Client: How does a binder cover a surface that mixes greasy patches with both acidic and basic side chains? That is the problem posed by this site on a phage protein from Morganellaceae.

The target is: MPGFLSKLFGKKNHPNQQMDVQEKTQKQPIYPKTKEDFLIREISISRYVEPEYKEIALKQVNKEIDLFADKDSKEYMKVLTKKAISTFKKPKDAFFAVQRSASVKFNMLDTLNRFESLGLKEFDYDCPNDERDCDWCSSQSGKTFPINTDIVKLIEDNCECEYNRSVLLPKVKW

The starting minibinder, 81 residues long, is: QSMSELKRFLRDIAESLIAQYQSLGDDFGYYDDDFDDDDKFDRALERLEDAKSRRQMQEAIEELLGVIFKLRDIADDAFRQ

A model of the two together, with the target as the first chain:
Amino acid sequence: MPGFLSKLFGKKNHPNQQMDVQEKTQKQPIYPKTKEDFLIREISISRYVEPEYKEIALKQVNKEIDLFADKDSKEYMKVLTKKAISTFKKPKDAFFAVQRSASVKFNMLDTLNRFESLGLKEFDYDCPNDERDCDWCSSQSGKTFPINTDIVKLIEDNCECEYNRSVLLPKVKW
Amino acid sequence: QSMSELKRFLRDIAESLIAQYQSLGDDFGYYDDDFDDDDKFDRALERLEDAKSRRQMQEAIEELLGVIFKLRDIADDAFRQ
């Protein structure tokens, strides 16, 4: 009767409302749950970091090394893509852009989770609306989105800014 | 939907926003020295608690958002330097 004990332990582990939180976590979260894992993800998808140099890029971002300490060294050129070098006047700024992009996206996801837990149904997208915004960000600024919108995916698919500088605002019904 | 229920809801939103943007500022470290965001957030929350009308509550929230926009600007300046 091995199935009897398995059923007993399964019922003790019975998730209360598995179609709520536990089913949501079991349905493969798209995004890492920690800032550290999110930064690792960002480096792996970044257009600024060569795929073979992800670990070195992570150490640079975390300030465990300094690729720029020796002013004569060009080691950063192996780590950064051609796109990074052509985009940033100061190559060090490519690493900051990766770090900033990861932090902004992670905070957006955490913000939306908090808004949803407070019962908000919508949020507004707000960008600085200056010359550094790509056309997509400018076109989206001021728009309202349902709270369940995967805004990070929309940013990753469409945003061409050096790094996204937008904030998510609560849509309050007055 | 009473005034006090709306104010509590807005306070919960404001505190969530403050926690998020203080955490973002801490990640970069630079603009905490250039801008006393804790004081500005505290003043916006006090204004919200003192509000007597929906308009005053809206004005308090708009002040809070102004602090957040300023932090975004400071973070961009630190990045460019």

Consultant: It has to bury hydrocarbon while finding partners for the charges it covers. All structures and outcomes here are computed rather than measured, with binding effects predicted from the scores of modelled interfaces. Each candidate changes the binder and is compared with the parent, the best design so far.

Client: What does S53T do, in a loop?

Consultant: It is about level by the score and is not kept. Neither serine nor threonine makes a lasting contact with the target.

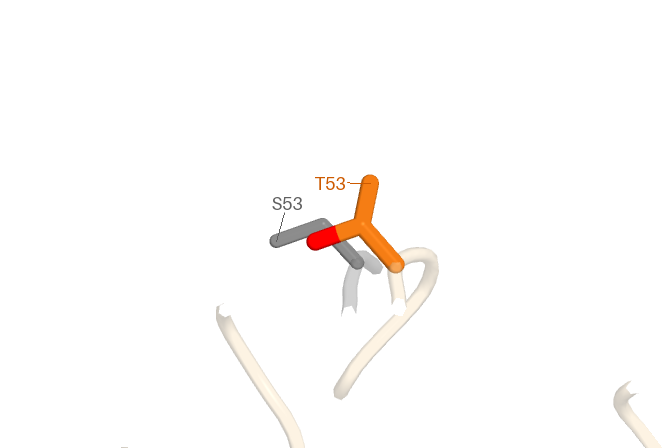
S53T, with the old side chain gray and the new orange; target residues, blue in close-ups, are too distant to appear here. Only one of the repeated predictions is pictured each time, with dashes for its possible hydrogen bonds; the text counts only contacts that most of the models share.

Client: And Q58M, in helix 3?

Consultant: That is far inferior by the score. Glutamine and methionine both rest against target W174, so the contacts do not explain so large a drop.

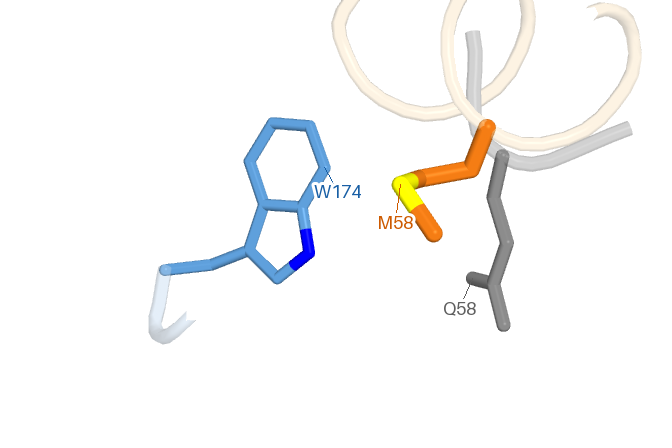
Q58M beside target W174.

Client: What about Q20F+R80Y, in helices 1 and 3?

Consultant: This candidate is superior by the score and becomes the parent. Binder Q20 hydrogen-bonds to target D110 and T111; in a shifted pose, F20 instead lays its ring against target S103, V104 and N107. Binder R80 pairs with target E162 but sits near the like charge of R132, whereas Y80 hydrogen-bonds to both. New packing and relief of repulsion may each contribute.

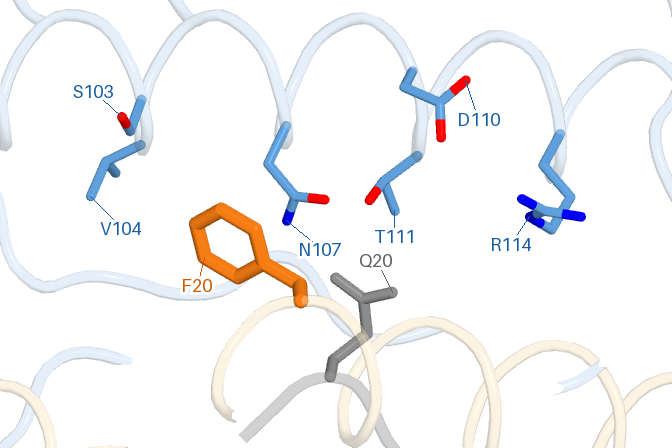
Q20F with target S103, V104, N107, D110, T111 and R114.

Client: How does F41N+R72N fare, in helices 2 and 3?

Consultant: By the score, it is far inferior. Position 41 has no stable target contact either way. Binder R72 forms a salt bridge with target D126, lies against P128 and hydrogen-bonds to the backbone of R165. Asparagine trades all that for a hydrogen bond to target R100, and the pose moves. That loss is a plausible cause, though removing phenylalanine could also disturb the binder's fold.

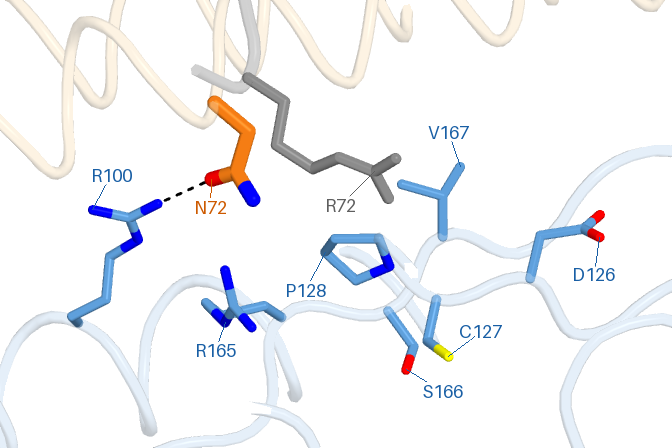
R72N with target R100, D126, P128 and R165.

Client: And F9T+D76E, in helices 1 and 3?

Consultant: It is far inferior by the score, and the binder cannot be placed reliably. In the parent, F9 nestles against target L118, L120 and P170, while binder D76 bridges to target R100 and R165 and hydrogen-bonds to Y163. Threonine may be too small, or glutamate too long; the pair cannot tell us which.

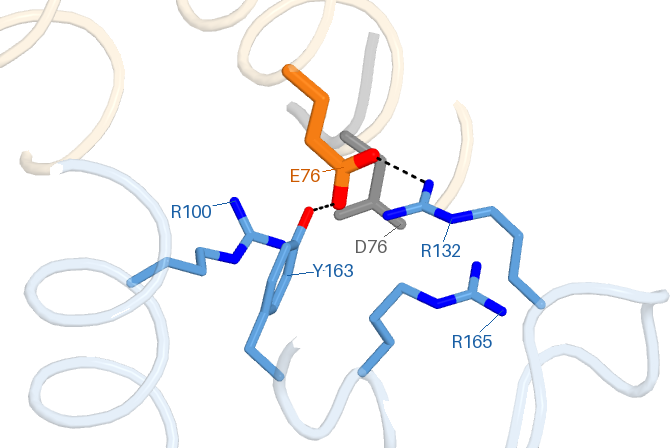
D76E with target R100, R132, Y163 and R165.

Client: What happens with A75F, in helix 3?

Consultant: The result is far inferior by the score. The alanine's backbone hydrogen bond to target R100 gives way to phenylalanine packing on that arginine. This suggests that a small side chain leaves room for the polar contact.

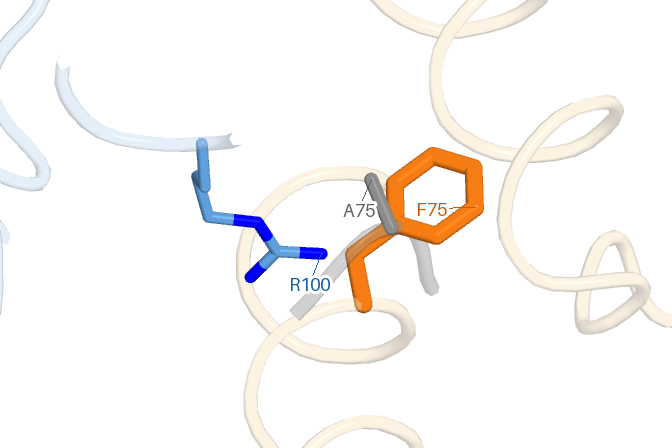
A75F beside target R100.

Client: How about E15K+Q22G, both in helix 1?

Consultant: That pair is far inferior by the score. Neither position holds the target before or after, yet the pose shifts and binder I13 and L17 lose target R114 and V167, respectively. Glycine may loosen the helix, and the charge reversal may also matter.

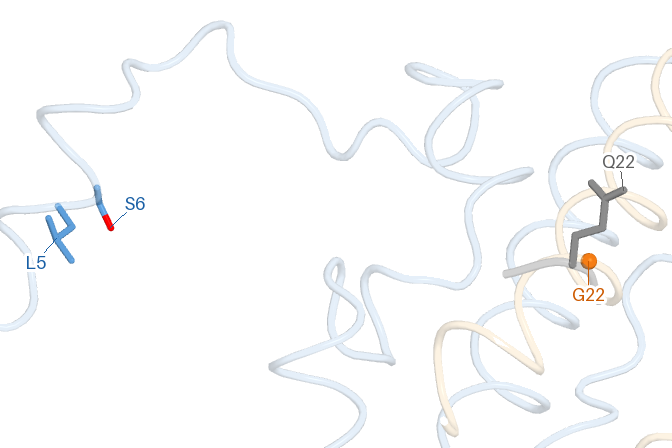
Q22G with target L5 and S6.

Client: What does Y80R do, restoring the starting residue?

Consultant: It is inferior by the score. Arginine regains the salt bridge with target E162 but again brings positive charge close to R132. This isolates a benefit of tyrosine, probably because its neutral hydroxyl can partner both an acid and a base.

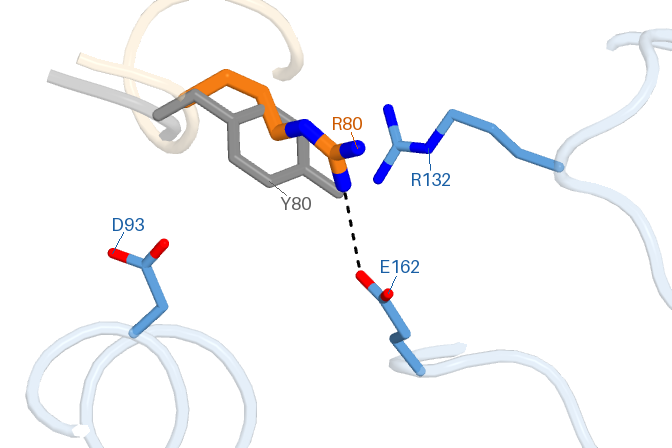
Y80R with target D93, R132 and E162.

Client: And D42P+R72S, in helices 2 and 3?

Consultant: By the score, this is far inferior to the parent. Serine hydrogen-bonds to target R100 in a shifted pose, giving up the arginine's contacts with target D126, P128 and R165. Position 42 loses only a glancing contact with target F4, but proline can break a helix, so either change could be responsible.

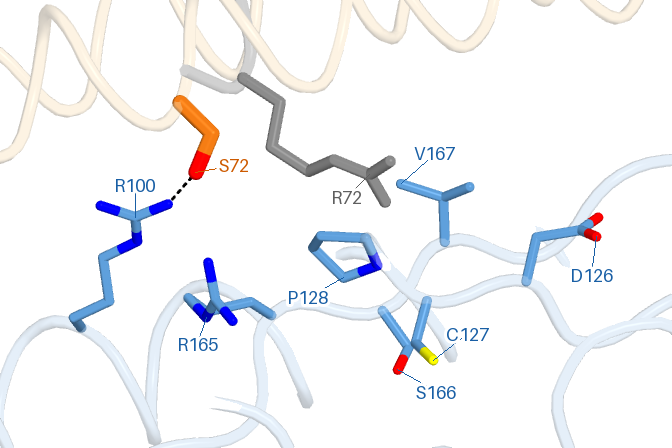
R72S with target R100, D126, P128 and R165.

Client: What of L10V+D33E, in helix 1 and a loop?

Consultant: This one is inferior by the score. Binder L10 grazes target P170, V172 and W174, and binder D33 grazes target M1; neither replacement keeps a steady contact. Other contacts appear elsewhere, so the cause is unclear.

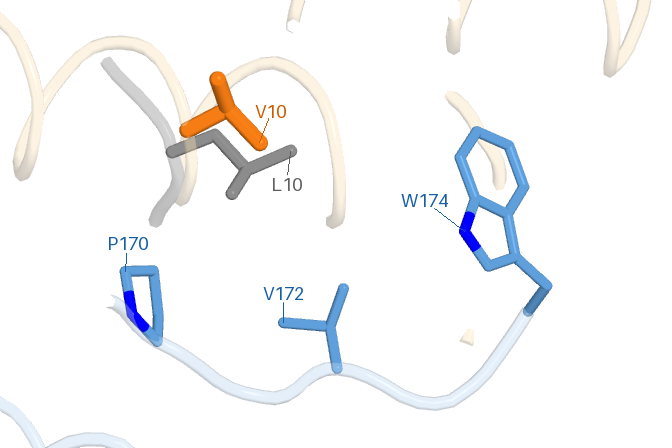
L10V with target P170, V172 and W174.

Client: How does E15K+Y21I do, in helix 1?

Consultant: It comes out far inferior by the score. Isoleucine loses the tyrosine's light touch on target V167, and position 15 still has no partner. The pose shifts, costing helix 1 contacts with target P170 and R114. E15K has now appeared in two poor candidates, but in neither does it stand alone.

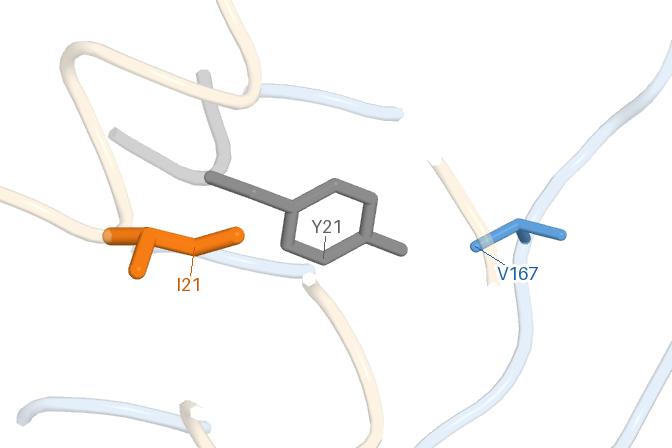
Y21I beside target V167.

Client: And F20L+F69E, in helices 1 and 3?

Consultant: The pair is far inferior by the score. As the pose moves, L20 leaves the phenylalanine's patch for target D110, T111 and R114, with a backbone hydrogen bond to N107. Binder F69 brushes target D126, V167 and L169, while glutamate holds none of them. Lost ring packing and an acid near target D126 are both plausible costs.

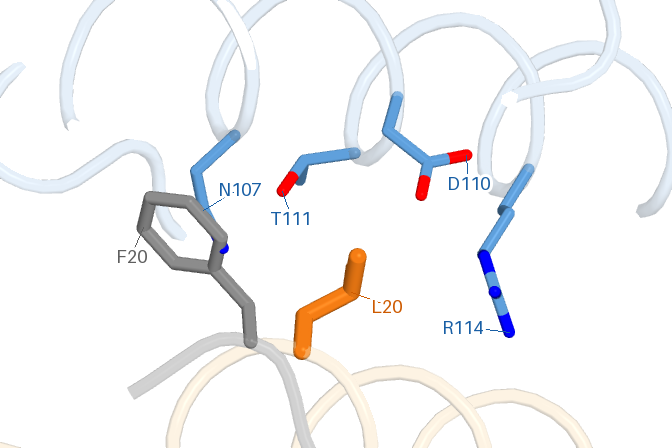
F20L, with the old binder laid onto the new pose, near target N107, D110, T111 and R114.

Client: What about Q58K+F79L, both in helix 3?

Consultant: It roughly ties by the score, so the parent stays. Lysine still lies against target W174, and leucine keeps target F96 and Y163 while losing A97. Given the methionine result, position 58 may prefer a polar tip, although the parent differs and the leucine could mask an effect.

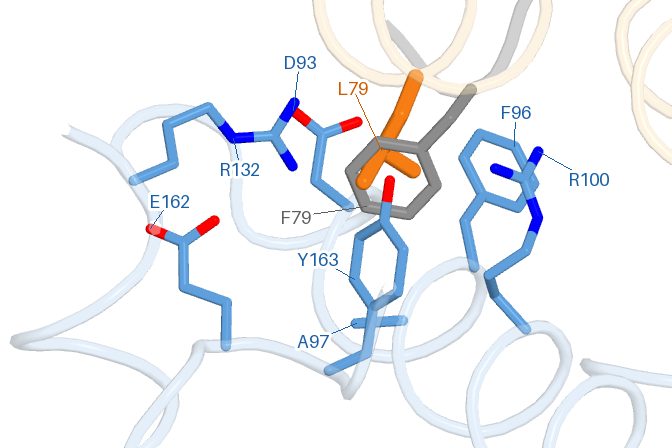
F79L with target F96, A97 and Y163.

Client: And L10Y, in helix 1?

Consultant: That is inferior by the score. Tyrosine packs against target P170 and V172, which leucine only skims, but binder D76 loses its salt bridge to target R100. Extra bulk here may unsettle the fit elsewhere.

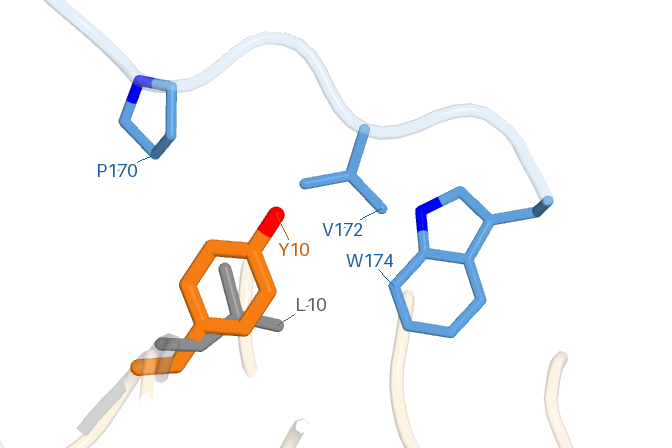
L10Y with target P170, V172 and W174.

Client: What comes of L6V+F79H, in helices 1 and 3?

Consultant: It is about even by the score and is not carried forward. In a shifted pose, position 6 moves from target V172 to W174. Histidine keeps target F96 and Y163 and swaps A97 for D93, so position 79 again appears tolerant.

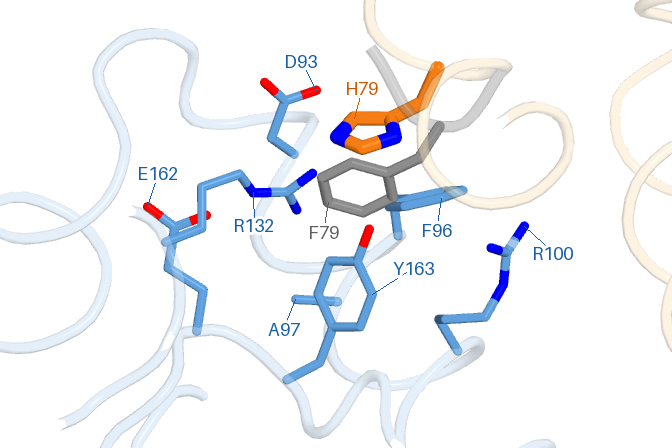
F79H with target D93, F96, A97 and Y163.

Client: How about Y31R, in a loop?

Consultant: The score is essentially unchanged, and the parent stands. Neither side chain settles against the target.

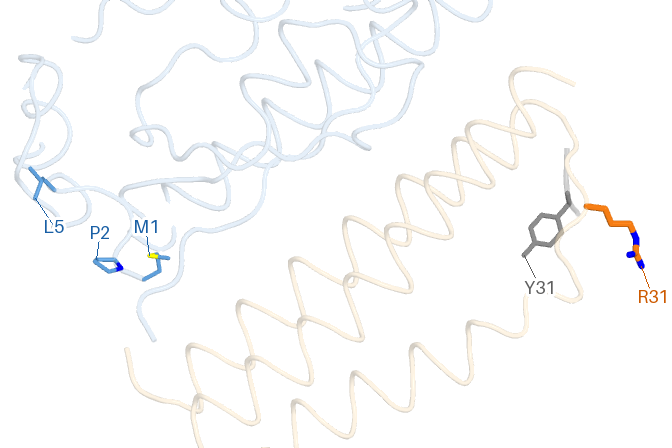
Y31R with target M1, P2 and L5.

Client: And L65R, in helix 3?

Consultant: It is superior by the score and becomes the parent. Leucine packs against target L169; arginine keeps that contact and adds a salt bridge to target D124. Its hydrocarbon stem and charged tip seem to suit a greasy patch beside an acid. Elsewhere, binder D76 switches from target R100 to R132, and binder R54 gains a hydrogen bond to the backbone of target W174.

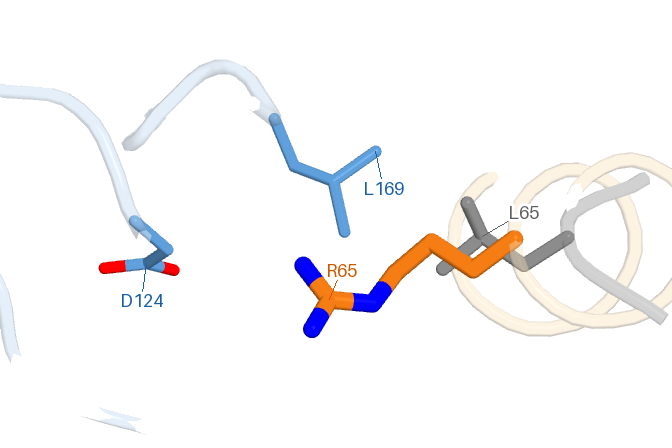
L65R with target D124 and L169.

Client: What does Q1M do, at the N terminus?

Consultant: It is on a par with the parent by the score and is not kept. Neither residue engages the target.

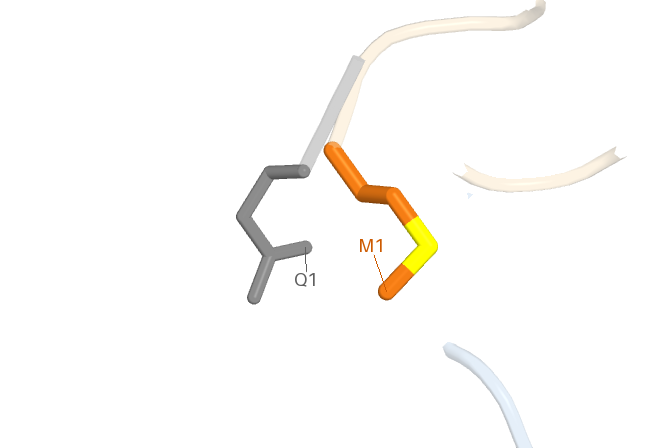
Q1M, with no target residue near enough to draw.

Client: Which design is best overall?

Consultant: The one carrying Q20F+L65R+R80Y, which is far superior to the start by the score and has a confidently predicted interface.

Its sequence is: QSMSELKRFLRDIAESLIAFYQSLGDDFGYYDDDFDDDDKFDRALERLEDAKSRRQMQEAIEELRGVIFKLRDIADDAFYQ

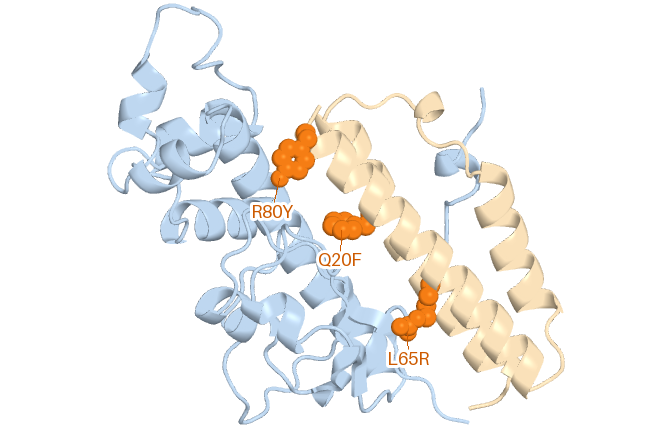
The final complex, with the target pale blue, the binder pale orange and side chains that differ from the start as orange spheres.

Client: So what does this target want from a binder?

Consultant: The predictions favor a largely hydrophobic face on helix 1, with binder F9 on target L118, L120 and P170, and binder F20 on target S103, V104 and N107. Along helix 3 they favor matched charges: binder R65 and R72 for target D124 and D126, and binder D76 for target R132 and R165. Where target R132 and E162 lie together, neutral tyrosine at binder position 80 is preferred to arginine. Position 79 seems to accept several sizeable side chains against target F96 and Y163.

The predictions disfavor phenylalanine at 75, methionine at 58 and tyrosine at 10. Less certainly, because the changes come in pairs, they argue against shortening binder R72, lengthening D76, removing the rings at 9, 20, 21 or 69, reversing the charge at 15, and putting glycine or proline into the helices.